The target is the DnaB-like helicase N-terminal domain-containing protein of Acinetobacter baumannii.

Target sequence: MHNIPMEQAVLTALMTVDNSFDVVSNDLDVECFFPERHKQIFQAIADLANENKPYDFVMVEQQLKQKNVIHLMGGSEYLLQMSSEAPS

Starting nanobody: EVQLVESGGGLVQPGGSLRLSCAASGSISSIQTMAWYRQAPGKGRELVAGIFSGGELYYADSVKGRFTISRDNAKNTLYLQMNSLRPEDTAVYYCAFIIRGPGGRPGRLYWGQGTLVTVSS

Predicted structure:
């Protein structure tokens, strides 16, 4: 069963809560996410975390552009659209 | 601490124009992304327009050709020029900035309080 809003909430939380990847890294992997766009966002977060870099919205946006995969989510606006569903 | 203050909302007739402003104040290190969202009564908050960290612009399909987003970097101010307004544009408009903190801290998303735009005869 796939739950896109739940996946969006998890990805948004990872990008907004400091040091959150370390808390979940034993329990989540890329295969927990259904659409390819979510898999790529999660992979970008994981790669940044493993390099000890921030994985906030802008860092993830830059990583996705560098990997030439930002088009899979229709552009950078998808990252901001996910965040509108999880207000602070 | 960062505060975003929107202004420029109001009541306007269909076909009219409004210009929204959003000024950031406080301890501002590096503004990386700027966006306008809106929320109509009983609906979720939607992204209307954005300026991303690389300078790329985004517009929702419902506003393309009618709205123009722009920024004044010296004033830490974001603008939204809204032309050819329609009743369905009625909403509270919020600005949002992603601002990177000092010392390499992660960027954070900050929200304004909102400014009401009503488009009605």
């Amino acid at each position: 069963m796939h739950n896109i809003p739940m996946e969006q909430a998890v990805l948004t939380a990872l990008m907004t809560v400091d040091n959150s990847f370390d808390v979940v890294s034993n329990d989540l992997d890329v295969e927990c996410f259904f659409p390819e766009r979510h898999k790529q966002i999660f992979q970008a977060i994981a790669d940044l975390a493993n390099e000890n870099k921030p994985y906030d919205f802008v860092m993830v946006e830059q990583q996705l552009k560098q990997k030439n995969v930002i088009h899979l989510m229709g552009g950078s606006e998808y990252l901001l659209q996910m965040s509108s569903e999880a207000p602070s | 601490e960062v505060q975003l203050v929107e202004s420029g909302g109001g009541l306007v007739q269909p076909g009219g124009s409004l210009r929204l402003s959003c000024a950031a104040s406080g301890s501002i290190s590096s503004i990386q992304t700027m966006a306008w969202y809106r929320q109509a009564p009983g609906k979720g908050r939607e992204l209307v327009a954005g300026i991303f960290s690389g300078g790329e612009l985004y517009y929702a399909d419902s506003v393309k050709g009618r709205f123009t987003i722009s920024r004044d970097n010296a004033k830490n101010t974001l603008y939204l020029q809204m032309n050819s307004l329609r009743p369905e544009d009625t909403a509270v408009y919020y600005c949002a900035f992603i601002i990177r903190g000092p010392g390499g801290r992660p960027g954070r998303l900050y929200w304004g309080q909102g400014t009401l735009v009503t488009v009605s005869s």

All structures and outcomes here come from computed predictions of the interface, not from measurements.

## Mutant 1: T33D

T33, in the binder's CDR1, only grazes the target's V58, E61 and L80. The predicted interaction suffers greatly with T33D.

The model cannot place this mutant reliably. A carboxylate is probably unwelcome between hydrophobic side chains and an acidic one. The parent sequence, meaning the best design so far, stays unchanged.

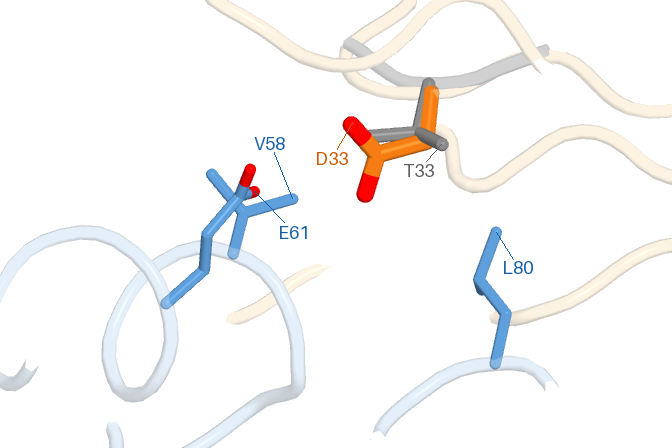
T33D overlaid on the parent pose near target V58, E61 and L80, with the old side chain gray, the new one orange and target residues blue. Each close-up shows one of several predicted models, with close polar atoms joined by dashes; the description keeps to bonds found in a majority of the models.

## Mutant 2: Y58H

In CDR2, Y58 rests against the target's E77 and hydrogen-bonds to its Q81. The model says Y58H severely weakens the interface.

No dependable binding arrangement emerges. Histidine is aromatic and can form hydrogen bonds, but may be too short to stand in for tyrosine.

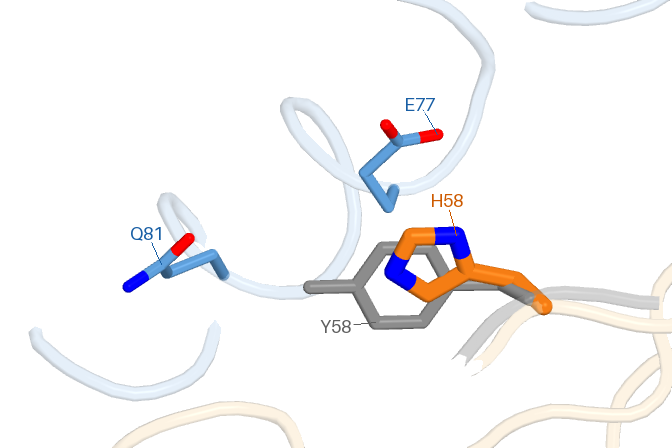
Y58H beside target E77 and Q81.

## Mutant 3: Y58G

Y58G removes the same binder side chain from its place against target E77 and Q81. The modelled interface is plausibly far less stable afterwards.

The complex is too uncertain to read contacts from. Glycine offers no side chain for packing and may also loosen the backbone.

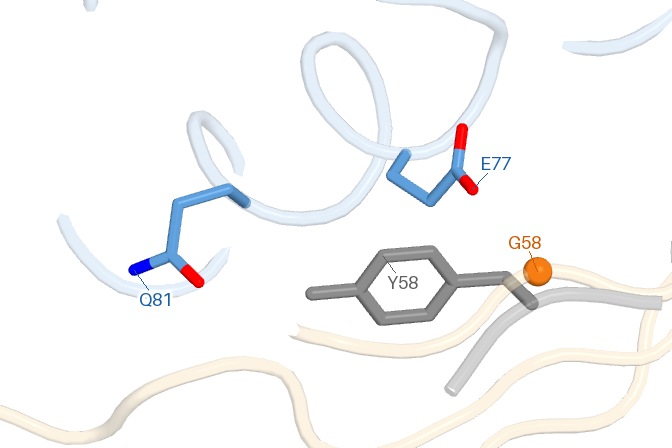
Y58G with target E77 and Q81.

## Mutant 4: F52D

F52 of CDR2 lies against the target's E61, S76, E77 and L80. The computed interaction between the target and the F52D mutant suffers badly.

No convincing pose is found. Aspartate likely costs twice, by removing hydrophobic cover from L80 and by bringing negative charge near the glutamates.

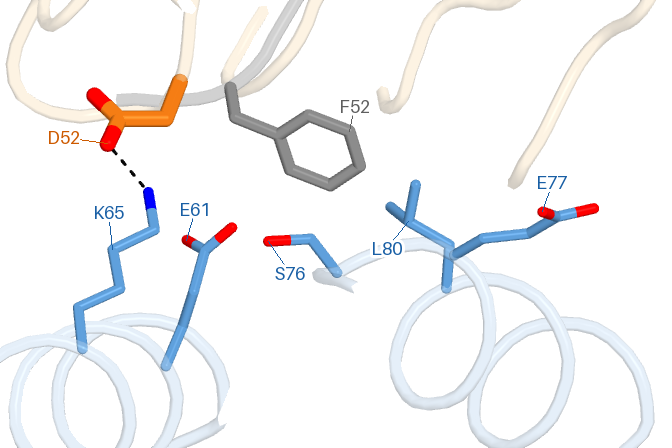
F52D among target E61, K65, S76, E77 and L80.

## Mutant 5: S53R

The next binder residue, S53, hydrogen-bonds to target E61. According to the model, S53R greatly weakens the interface.

The binder's position becomes uncertain. Arginine could in principle pair with glutamate, but is probably too long for a site that serine already reaches.

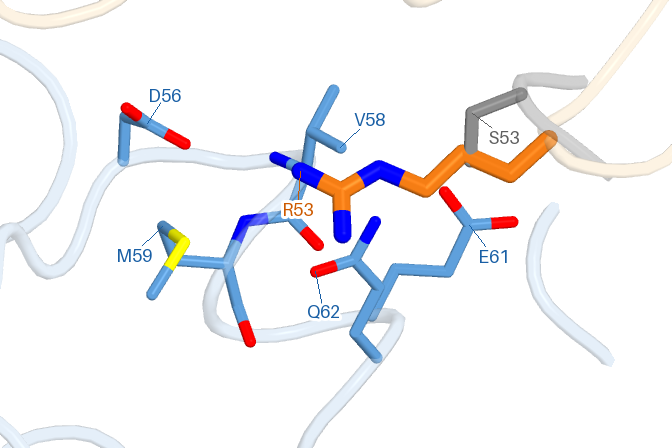
S53R overlaid on the parent pose, with target D56, V58, M59, E61 and Q62.

## Mutant 6: P106A

P106, in CDR3, sits against the target's P54. After P106A the predicted interface is more stable, and this mutant becomes the parent sequence.

A106 lies on target T16, V17 and D18, and its backbone hydrogen-bonds to D18. Binder Q32 gains a hydrogen bond to target D56 as binder G107 loses one. Binder T33 settles onto target L80, while binder L47 and I98 leave target E77 and V58, respectively. Removing proline's backbone constraint probably lets CDR3 reach a new surface.

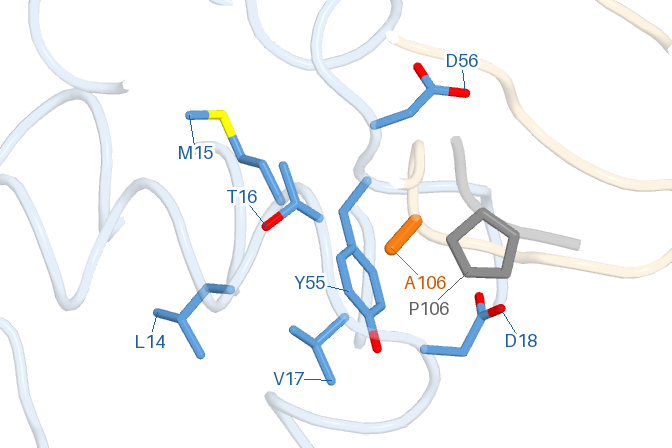
P106A with the old binder overlaid on the new pose, near target M15, T16, V17, D18, Y55 and D56.

## Mutant 7: Q32K

Q32 of CDR1 now hydrogen-bonds to target D56 and packs against both D56 and V58. With Q32K, the interaction is predicted to suffer heavily.

The model settles on no clear pose. Although lysine complements aspartate's charge, it may not reproduce the hydrogen-bonding geometry of an amide.

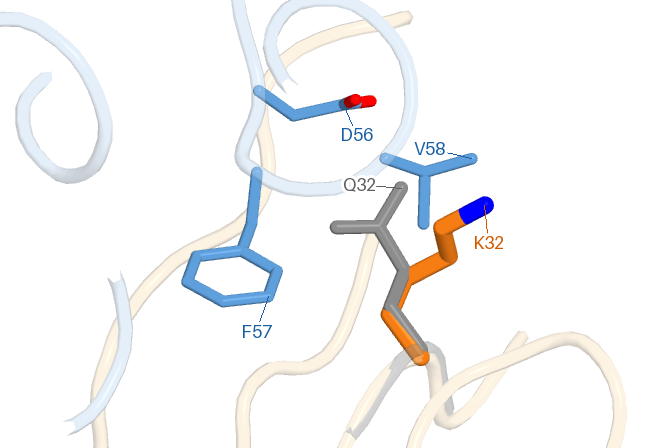
Q32K overlaid on the parent pose, beside target D56, F57 and V58.

## Mutant 8: R100K

R100, in CDR3, touches the target's P54 and D56 and forms a salt bridge with the latter. The model says R100K sharply weakens the interface.

No trustworthy complex results. Positive charge alone is apparently not enough at this position.

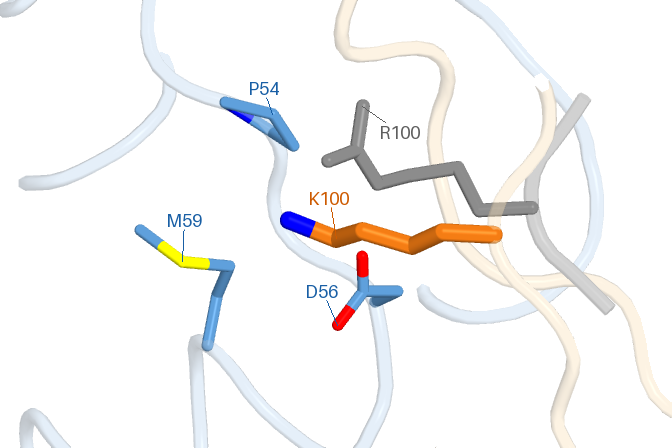
R100K near target P54, D56 and M59.

## Mutant 9: R100S

R100S puts a short polar side chain in place of the binder arginine that reaches target P54 and D56. The modelled interface is plausibly about as stable as before, and the edit is not carried forward.

S100 makes no lasting contact. Binder R105 and A106 release target D18, but binder R108 forms a salt bridge with it, and A106 meets target M15 and Y55. These gains may offset the losses, which suggests that the salt bridge to D56 is dispensable.

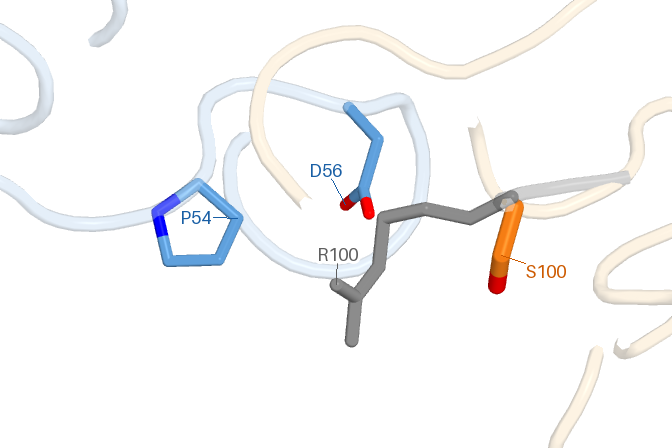
R100S with target P54 and D56.

## Mutant 10: Y58K

In the current parent sequence, binder Y58 leans on target E77. The predicted interaction suffers severely with Y58K.

The mutant cannot be placed with confidence, despite the possible charge pairing. Together with histidine and glycine, lysine suggests that tyrosine's broad ring and reach matter here.

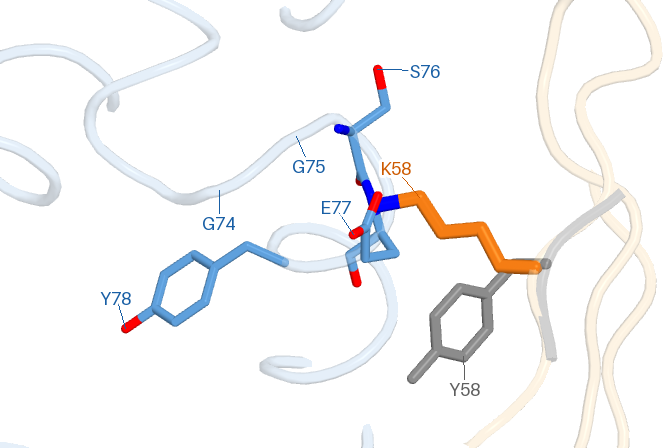
Y58K overlaid on the parent pose, along target G74, G75, S76, E77 and Y78.

## Mutant 11: G107F

G107 of CDR3 shares a backbone-to-backbone hydrogen bond with target M15. The model says G107F weakens the interface, so glycine stays.

The pose shifts, and F107 lies against target D56 and V58, with a backbone hydrogen bond to D56. The binder gains some contacts, including a hydrogen bond from its Y58 to target Q81, but its Q32 loses target D56 and its T33 loses target L80. The bulky ring probably disrupts the loop arrangement that glycine allows.

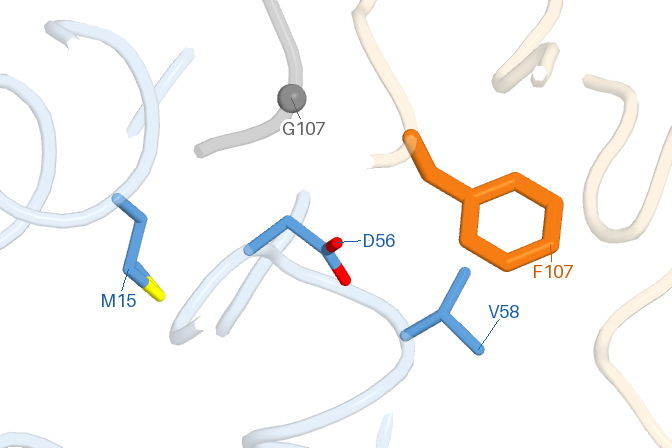
G107F with target M15, D56 and V58.

## Mutant 12: I98L

I98, near the start of CDR3, presses on the target's F57. After I98L, the computed interface is plausibly much less stable.

There is no reliable pose to explain why. Leucine has the same size but branches at a different carbon, so shape may be decisive.

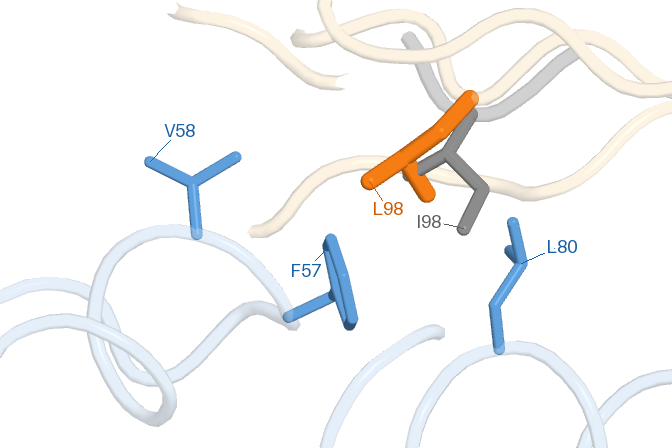
I98L beside target F57, V58 and L80.

## Mutant 13: F52K

Binder F52 now contacts target F57, S76, E77 and L80. The interaction with the F52K mutant is expected to suffer greatly.

No clear binding mode appears. As with aspartate, the likely problem is a charge placed against the hydrophobic F57 and L80.

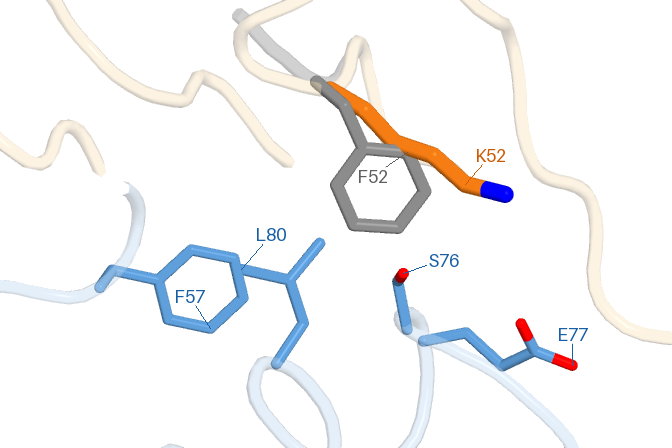
F52K overlaid on the parent pose, among target F57, S76, E77 and L80.

## Mutant 14: R100L

R100L substitutes a hydrophobic side chain for the binder arginine that touches target P54 and pairs with D56. The model says this drastically weakens the interface.

The pose is again uncertain. Since serine is tolerated, the lost salt bridge is an insufficient explanation, and the contacts supply no other.

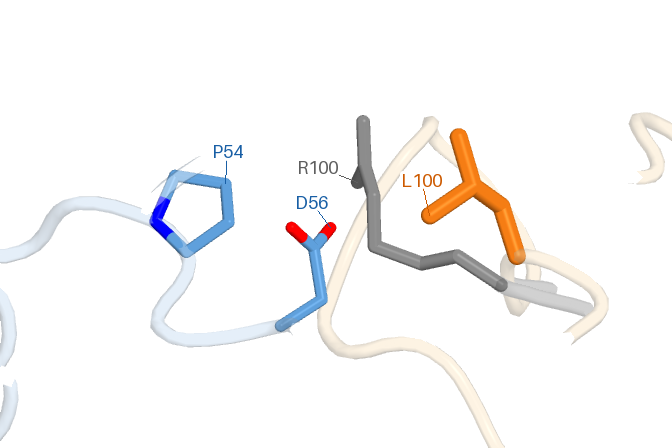
R100L overlaid on the parent pose, near target P54 and D56.

## Mutant 15: F52L

F52L replaces the binder ring lying against target F57, S76, E77 and L80 with a smaller aliphatic group. The predicted interface is more stable, and F52L joins P106A in the parent sequence.

L52 keeps hold of target F57 and L80. Binder Q32 gains a hydrogen bond to the F57 backbone, binder T33 also meets F57, and framework Y37 reaches target S83. Binder E56 no longer sits close to the like-charged target E61. Leucine seems to preserve the hydrophobic contact while letting its neighbours fit more closely.

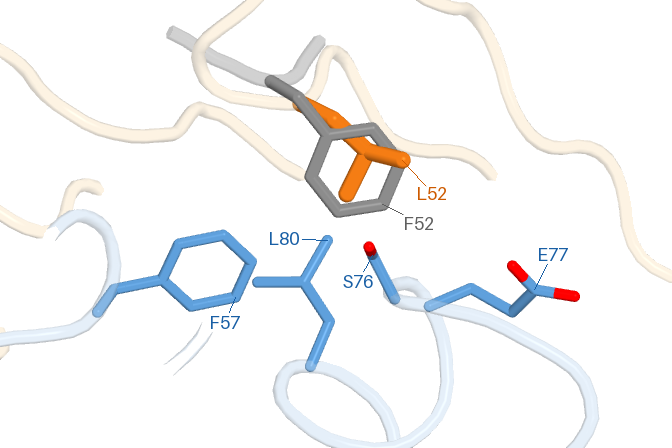
F52L among target F57, S76, E77 and L80.

## Mutant 16: Q32D

Binder Q32 touches target D56 and V58, and hydrogen-bonds to D56 and the F57 backbone. The modelled interaction suffers with Q32D, so glutamine is retained.

D32 keeps only the V58 contact. Binder I98 regains target V58 and binder G107 regains target D56, but the binder's Y37 and R100 lose some packing. Aspartate is shorter, lacks the amide's hydrogen-bond donor and probably repels D56.

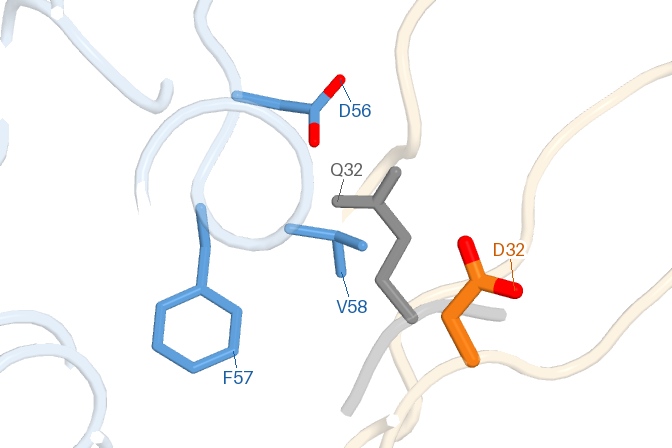
Q32D beside target D56, F57 and V58.

## Mutant 17: T33A

Binder T33 now rests on target F57 and L80. The model says T33A strengthens the interface, and the edit is kept.

A33 touches only F57. Binder Q32 adds packing against F57 too, while binder R105 and A106 reach target A49 and M15, respectively. Binder R100 stops packing against target P54 and D56, and R105 loses its backbone bond to target D18. A smaller, nonpolar side chain may let CDR1 sit more snugly around F57.

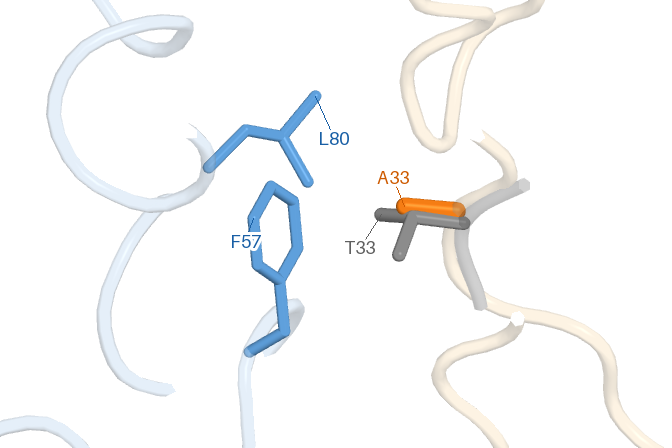
T33A with target F57 and L80.

## What the target wants

The best design carries T33A/F52L/P106A, and its confidently predicted interface ranks far above the starting one.

Final sequence: EVQLVESGGGLVQPGGSLRLSCAASGSISSIQAMAWYRQAPGKGRELVAGILSGGELYYADSVKGRFTISRDNAKNTLYLQMNSLRPEDTAVYYCAFIIRGPGGRAGRLYWGQGTLVTVSS

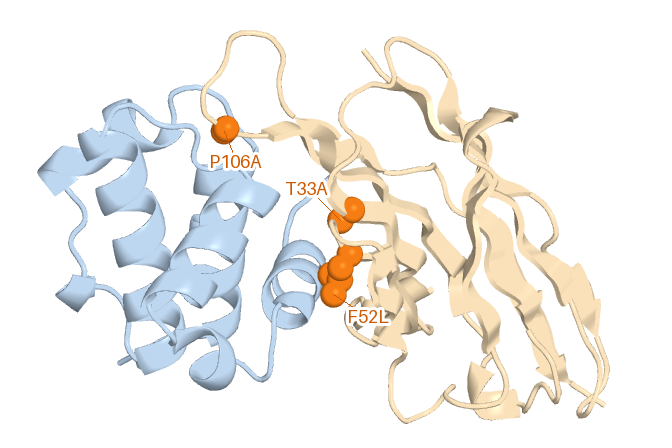
The final complex, with the target pale blue, the binder pale orange and the T33A/F52L/P106A side chains as orange spheres.

The predictions favor closely fitting nonpolar side chains around target F57 and L80: alanine at binder position 33, leucine at 52 and isoleucine at 98. Beside the target's acidic residues they favor neutral partners, with binder Q32 hydrogen-bonding to D56, binder S53 to E61, and binder Y58 lying against E77.

In CDR3 they favor small residues, A106 and G107, along target M15 to V17. On either side, binder R105 contacts target A49, N52 and Y55, and binder R108 pairs with target D18. Framework Y37, R45, L47 and W111, none of them edited, cover the target's C-terminal stretch from L80 onward.

The predictions disfavor charge at binder positions 32 and 52, aspartate at 33, arginine at 53, phenylalanine at 107, leucine at 98 and every replacement tried for Y58. Position 100 accepts arginine or serine, but not lysine or leucine. Although the target site is rich in acidic residues, every new lysine or arginine ranks far worse, so fit appears to count for more than opposite charge.